Researcher: What is the target?

Modeller: A helix-turn-helix transcriptional regulator from Alphaproteobacteria, possibly just one domain of it.

Researcher: And the site, for this 90-residue minibinder?

Target: MARRTSFDIGKDLRQWLTDRGMTQQELADAINNEKKDRKLVSQSWINRICNGHFKRTTPQVLEILGYANIPVYAERFEDPDGKLAIEKAIDDVWDGSAENARAIAKLLRSARALTPKPS

Starting binder: SVEDFERELLRAVRRFRRAGSRGARYRALAALLRFVNRLRRELLRRGIIRPGDNSFIEELADLLESLEGKSEAEVERRIREFIREILSRS

Structure prediction before any mutation:
């Protein structure tokens, strides 16, 4: 398992911002407000990440990527296969009935509304 | 506690809203389903639902759909209201 390139990570952060209609400063503000620390991250560091201009995953880089849930390692997830993790969770929730399955399916479809749409 | 359920649902929703990859979305879905199982067990323990009652899952789905485009503050408020209301039924 290898760390993803800084270029790929930066591309993901740029796409993350575009998908949400956010500026780099708005992201810095959101992170700092949540952590109640006005200087925890900076717009200039978000810009450096977006451009792939970083070598090490310093605490600030990790704070920014962690907020956006952008992985640093392709295989450093708690579950190495997210589909398998969903299947196991479904097994725990589904009682085998069609009514229960319909409710679970509705929940999964409705969860898509949480994903921001680019505009 | 009620606060624990509020925190767990908010965390799952935030993971979904902030997911920066397909894998992150899948893990957020798994977390949401694990939350459903925990909530079901608590609703059963309190006698709020009977075995086989899936209505709370559909209510949760409706909540999630209503959060589209809402601010972080509004998301947090609606989640707290949902958890407090559903756990207060008798």
């Amino acid at each position: 398992m290898a760390r993803r390139t800084s270029f790929d990570i930066g591309k993901d952060l740029r796409q993350w911002l575009t998908d949400r209609g956010m500026t780099q400063q708005e992201l810095a503000d959101a992170i700092n407000n949540e952590k109640k620390d006005r200087k925890l991250v900076s717009q200039s560091w978000i810009n450096r990440i977006c451009n792939g201009h970083f070598k090490r995953t310093t605490p600030q880089v990790l704070e920014i990527l962690g907020y956006a849930n952008i992985p640093v390692y392709a295989e450093r997830f708690e579950d190495p296969d997210g589909k398998l993790a969903i299947e196991k969770a479904i097994d725990d929730v589904w009682d085998g009935s069609a009514e229960n399955a319909r409710a679970i399916a509705k929940l999964l479809r409705s969860a898509r509304a949480l994903t921001p749409k680019p505009s | 506690s009620v606060e624990d359920f509020e925190r767990e649902l908010l965390r799952a929703v935030r993971r979904f809203r902030r997911a920066g990859s397909r894998g992150a979305r899948y893990r957020a879905l798994a977390a949401l389903l694990r939350f459903v199982n925990r909530l079901r067990r608590e609703l059963l323990r309190r006698g709020i639902i009977r075995p086989g009652d899936n209505s709370f899952i559909e209510e949760l789905a409706d909540l999630l759909e209503s959060l589209e485009g809402k601010s972080e503050a509004e998301v947090e408020r609606r989640i707290r209201e949902f958890i407090r209301e559903i756990l207060s039924r008798s």

Modeller: Mainly the helices and loops of the target's C-terminal region. Every structure and outcome here comes from computation, with nothing measured at the bench. Each trial mutates the template, meaning the best binder so far, and is compared with it.

Researcher: What are R18K and E68Q likely to do to binding?

Modeller: Likely nothing, so the template stays. Binder K18 gives up arginine's salt bridge to target E34 and its contacts with target W16 and Y67. Binder Q68 still touches target A113 but loses the salt bridge to target K117. Neither charge pair seems essential.

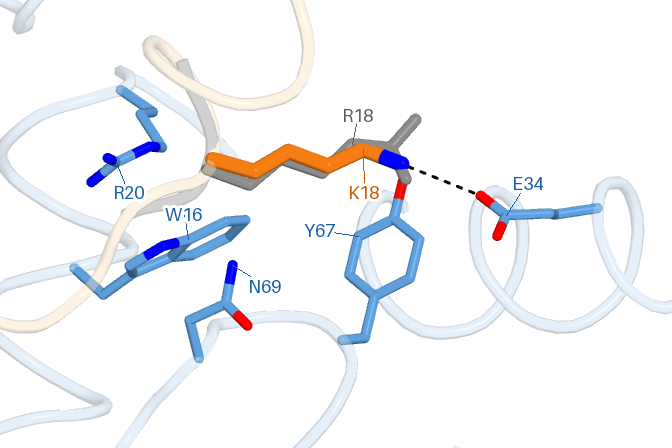
R18K, with the old side chain in gray, the new one in orange, and target W16, R20, E34, Y67 and N69 in blue. The close-ups each come from a single predicted structure, whose polar contacts are dashed; only those that persist from model to model count as bonds in the text.

Researcher: Is the effect of R27Y with E68R on affinity positive, negative, or null?

Modeller: Positive, in the prediction, and this becomes the template. In binder helix 2, R27 only grazes target D79, whereas Y27 lies against target D81, G82 and A85 and hydrogen-bonds to the G82 backbone. Binder R68 keeps target A113 and loses K117. A flat ring covering small residues is the likelier source of the gain, though neither mutation is isolated.

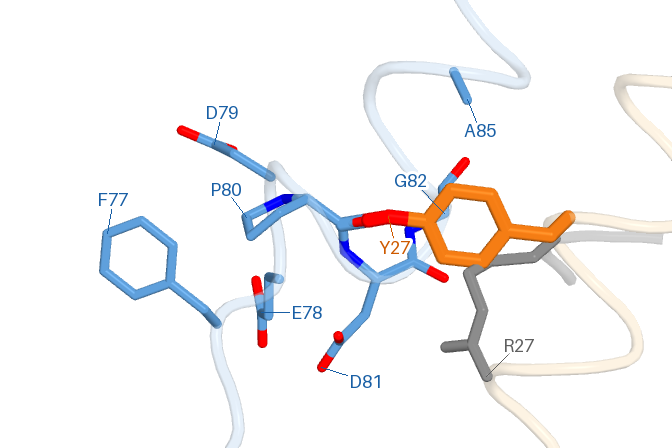
R27Y beside target residues F77 through G82 and A85.

Researcher: Could Y26D and E65V cost the binder some of its grip?

Modeller: No, the predicted grip stays as before, and so does the template. Binder D26 retains tyrosine's contacts with target G82 and I86, although its negative charge sits near target D79. In helix 3, binder V65 touches target S110 just as glutamate does.

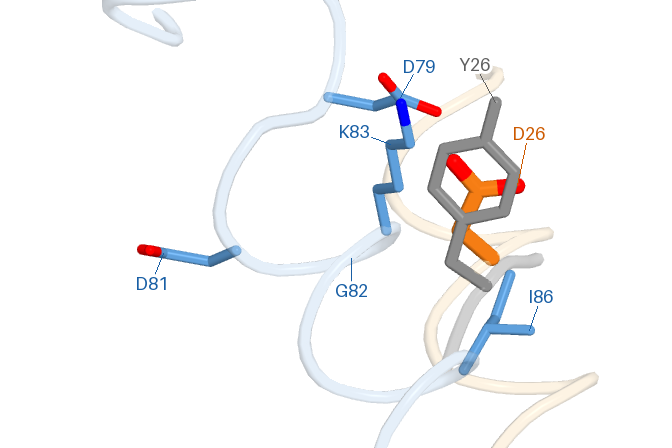
Y26D with target D79, D81, G82, K83 and I86.

Researcher: Evaluate R34V with A61Y: better binder, worse binder, or equivalent?

Modeller: A much worse binder, as modelled. Binder position 34 has no stable target contact either way. Binder A61 sits against target K106 and L107; tyrosine adds S110, but binder R17 and R40 lose their hold on target L114 and V93. I infer that the ring is too bulky and shifts the binder, though R34V may contribute.

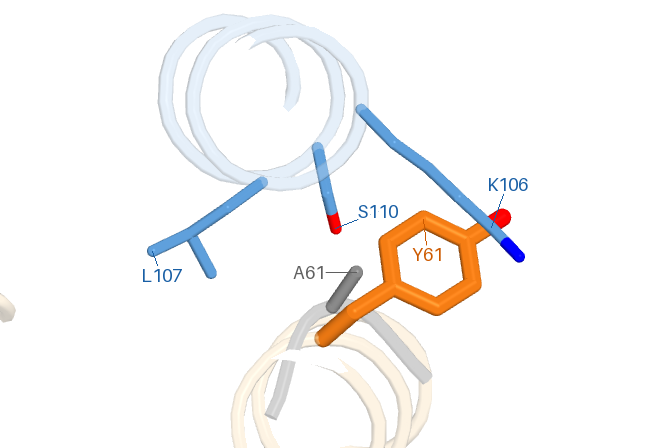
A61Y against target K106, L107 and S110.

Researcher: Verdict on A19K, Y26L, E58D and R68V?

Modeller: Predicted to be detrimental. Binder K19 loses the backbone hydrogen bond to target R20, and binder L26 keeps target G82 but loses I86. Binder D58 trades packing on target A103 and K106 for salt bridges to R102 and K106, while binder V68 still meets target A113. The new charge pairs apparently fail to offset the losses.

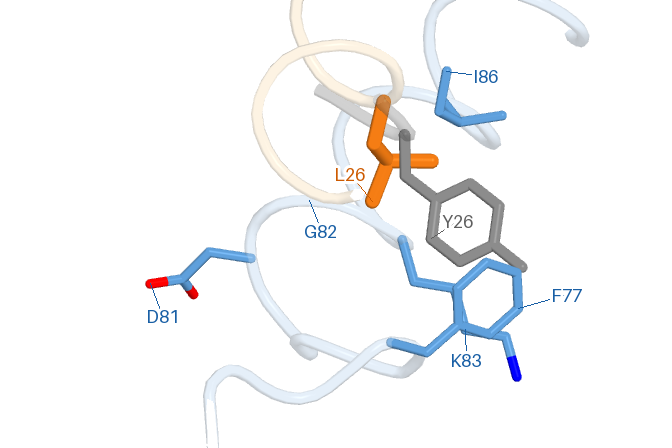
Y26L with target F77, D81, G82, K83 and I86.

Researcher: What are R17H, A24I, L32E and D62N likely to do to binding?

Modeller: Likely diminish it greatly. Binder H17 loses target L114, and position 24 switches from target N69 to A111. Binder E32 puts a charge against hydrophobic target L107, where leucine is a natural fit. Binder N62 reduces the salt bridge with target K106 to a hydrogen bond. The misplaced charge is a plausible culprit, but the blame can't be divided.

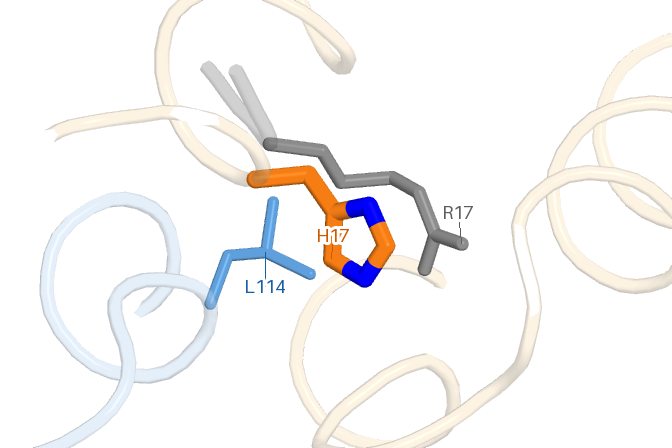
R17H near target L114.

Researcher: F16L, Y26D, E65V and R68E: a positive, negative, or null effect?

Modeller: Positive, by prediction, and all four enter the template. In helix 1, binder L16 keeps target L114 but drops A111. Binder D26 adds target D81, V65 stays on target S110, and the restored E68 only brushes target A113 and L114. Binder Y27 gains a hydrogen bond to the target D79 backbone. Since Y26D and E65V together are neutral on the same template, the gain presumably needs F16L, R68E or both.

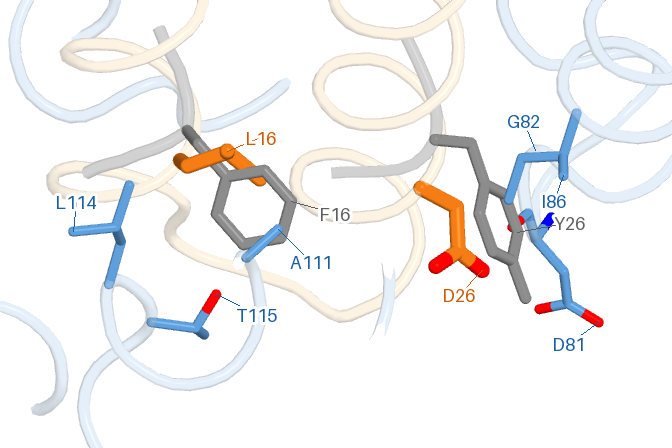
Y26D and F16L with target D81, G82, I86, A111, L114 and T115.

Researcher: Could R15S, L33Y, D62P and E68Y loosen the grip?

Modeller: Yes, the modelled grip loosens. Binder S15 gains a backbone hydrogen bond to target N69, and Y68 makes only glancing contacts. Binder L33 rests on target A89 and L108; tyrosine also reaches I90, I104 and L107 and hydrogen-bonds to the target backbone, but may crowd this nonpolar patch. Binder P62 forfeits the salt bridge to target K106, and proline may also distort helix 3.

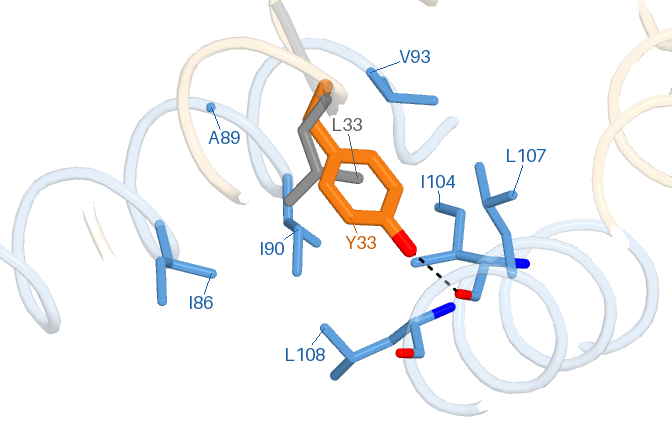
L33Y among target I86, A89, I90, V93, I104, L107 and L108.

Researcher: Evaluate R17P, A19L, E58D and D62E: better, worse, or equivalent?

Modeller: Predicted to be far worse. Binder P17 and L19 both lose backbone hydrogen bonds to target R20, and binder R18 between them loses target W16, E34 and Y67. Binder D58 has only faint contact with target K106, though E62 preserves its salt bridge there. Proline may be reshaping the end of helix 1 and the following loop.

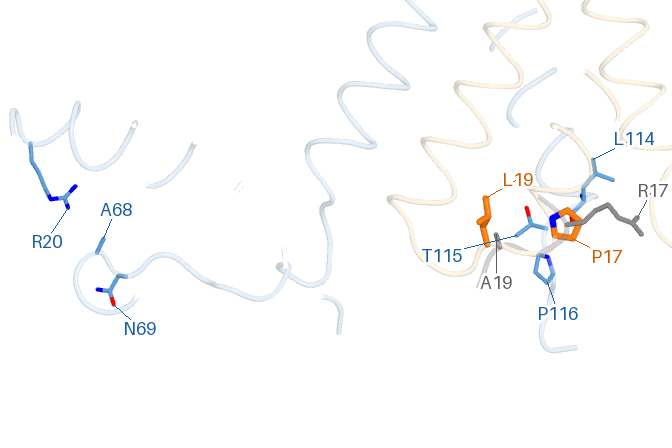
R17P and A19L with target R20, A68, N69, L114, T115 and P116.

Researcher: Verdict on A19T, V36W, R40Y and A61E?

Modeller: Strongly detrimental, as computed. Binder T19 keeps its bond to target R20 and adds T115. Binder W36 spreads from target V93 to I104 and L107, while Y40 loses arginine's packing and hydrogen bond with target V93. Binder E61 pairs with target K106 but loses L107 and the backbone bond to S110, and binder D62 loses its own salt bridge. Larger side chains may be wedging the helices apart.

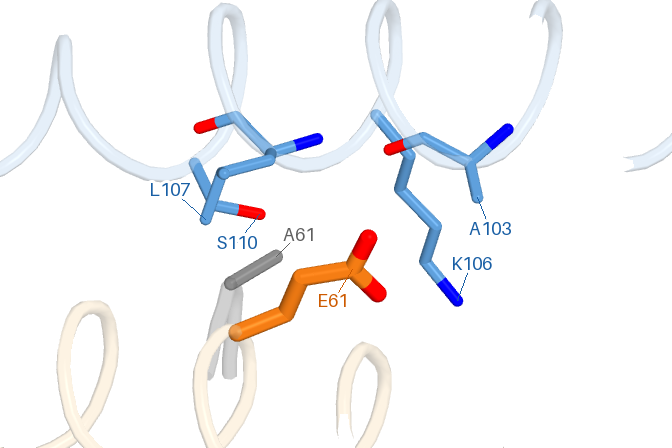
A61E with target A103, K106, L107 and S110.

Researcher: What are L16H and E68T likely to do to binding?

Modeller: Likely diminish it. Binder H16 still meets target L114 and gains a backbone hydrogen bond to T115, and binder T68 bonds to the target A113 backbone. But binder Y27 loses its bond to target D79. Polar histidine may also suit target L114 less well than leucine does.

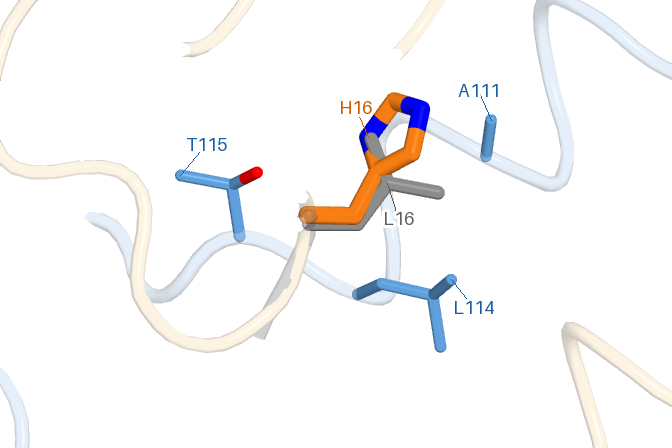
L16H beside target A111, L114 and T115.

Researcher: Is the effect of Y27L with A30M positive, negative, or null?

Modeller: Negative, in the prediction. Binder L27 has no lasting target contact, giving up tyrosine's packing on target G82 and A85 and its bond to D79. Binder M30 touches target A85 and I86 as alanine does, but binder D26 and L29 slip off target G82 and I86. Both the missing ring and methionine's bulk could matter.

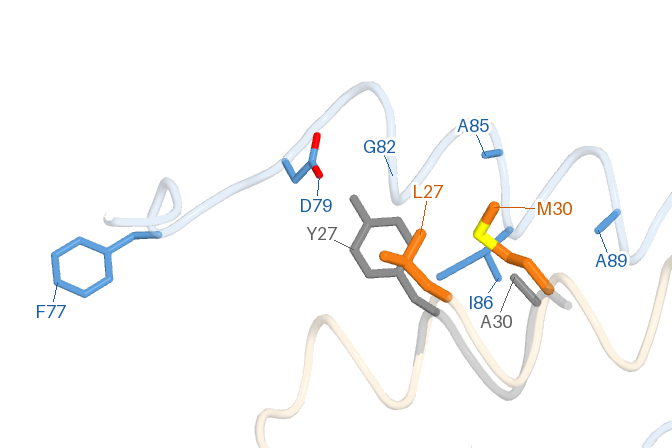
Y27L and A30M with target F77, D79, G82, A85, I86 and A89.

Researcher: Could R15M and L39F cost some grip?

Modeller: No, the predicted grip tightens, and both join the template. Binder R15 only skims target N69, and neither M15 nor either residue at 39 holds a stable target contact, so direct contacts don't explain it. Elsewhere, binder L16 gains target A111, E58 gains target A103, and Y27 bonds to the target E75 backbone, while binder V13 and R17 lose contacts. The binder may be settling differently.

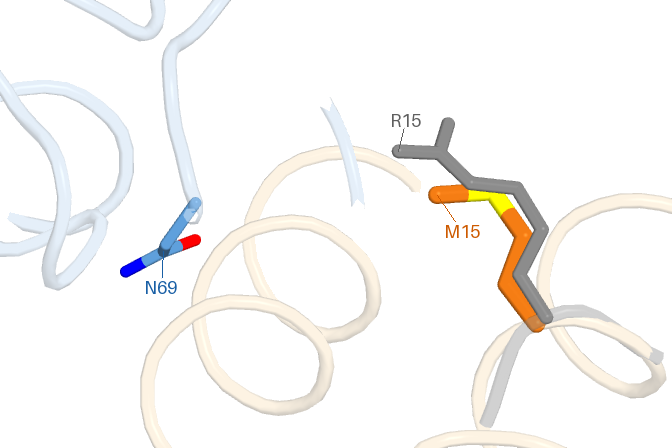
R15M near target N69.

Researcher: Evaluate Y27Q, V36F, I57F and A61Q: better, worse, or equivalent?

Modeller: Far worse by prediction, with a placement too uncertain to read new contacts from. The mutations remove binder Y27's ring and enlarge V36, which rests on target V93, along with I57 and A61, which both meet target L107. Crowding is a reasonable guess, but no single mutation can be blamed.

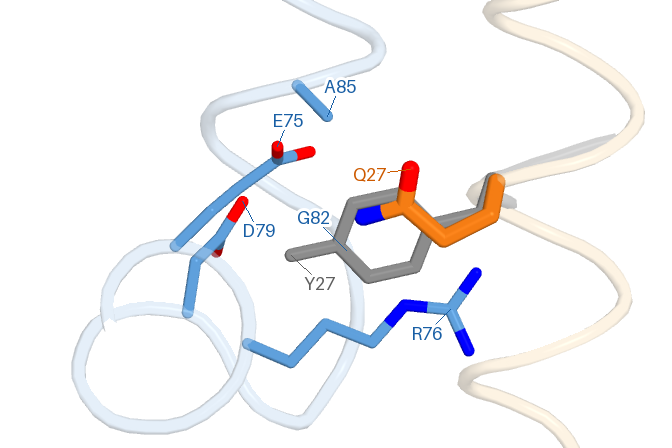
Y27Q, with the variant laid onto the template's pose, beside target E75, R76, D79, G82 and A85.

Researcher: Verdict on V13L and L32R?

Modeller: Predicted to be strongly detrimental. Binder position 13 loses its marginal contact with target L114. Binder R32 still touches target L107 and adds hydrogen bonds to its backbone and to S110, yet binder L16, R25 and Y27 lose contacts with target L114, T115 and E75. Together with L32E, this suggests that either charge is unwelcome at 32, though neither appears alone.

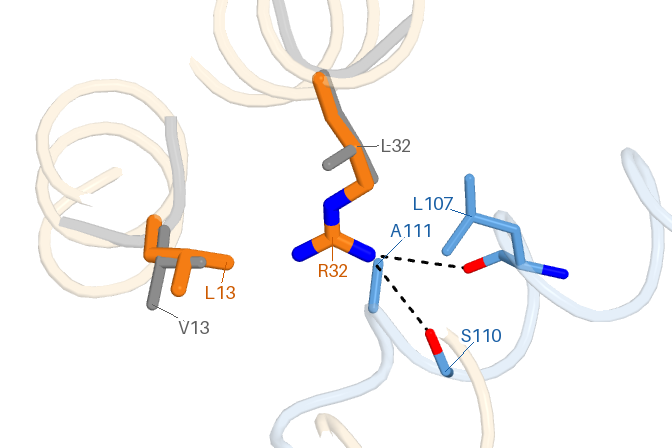
L32R and V13L, with the template laid onto the new pose, near target L107, S110 and A111.

Researcher: What are R25Y and N37R likely to do to binding?

Modeller: Likely diminish it. Binder Y25 touches target T115 as arginine does, and binder R37 lies against target D92, which asparagine only grazes, without forming a salt bridge. Binder Y27 loses its bonds to the target E75 and D79 backbone, which may account for the drop.

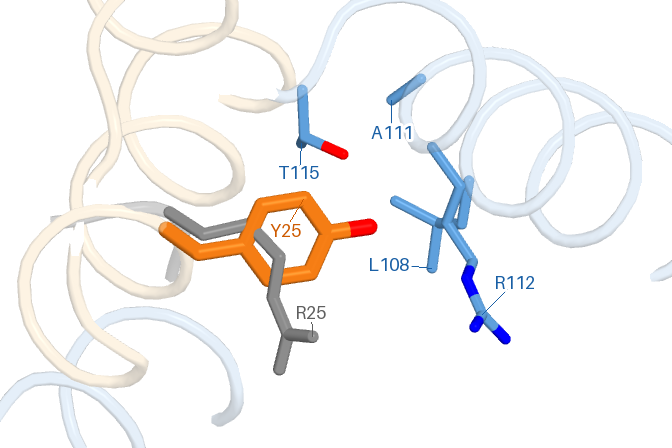
R25Y with target L108, A111, R112 and T115.

Researcher: Which design is best overall?

Modeller: The template carrying R15M, F16L, Y26D, R27Y, L39F and E65V, with position 68 back at glutamate. It is predicted to bind far better than the start, with a confidently modelled interface.

Final binder: SVEDFERELLRAVRMLRRAGSRGARDYALAALLRFVNRFRRELLRRGIIRPGDNSFIEELADLLVSLEGKSEAEVERRIREFIREILSRS

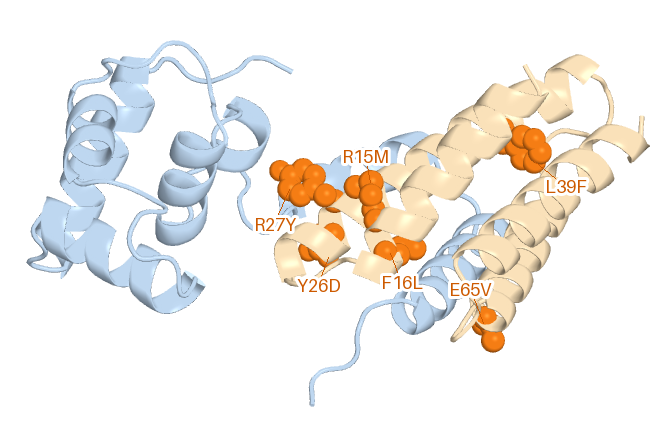
The final complex, with the target in pale blue, the binder in pale orange, and side chains that differ from the start as orange spheres.

Researcher: So what does this target want from a binder?

Modeller: The predictions favor a close-fitting nonpolar face. Binder L29, L32, L33, V36, I57 and L60 cover target I86, A89, I90, V93, L107 and L108, while binder L16 and L64 meet target A111 and L114. They favor alanine at binder positions 30 and 61, and tyrosine at 27, lying over target G82 and A85 and bonding to the backbone of target E75 and D79.

At the rim, the best design keeps binder R40 on the target V93 backbone, N54 on target N100, and D62 paired with target K106. Binder positions 26, 65 and 68 look more forgiving, and M15 with F39 seems to help indirectly.

The predictions disfavor charge at binder position 32, extra bulk at 30, 33, 36 or 61, proline at 17 or 62, and losing the tyrosine at 27. Those lessons come from combined mutations, so each is an inference. Repeatedly, a new hydrogen bond or salt bridge fails to make up for disturbing the existing fit.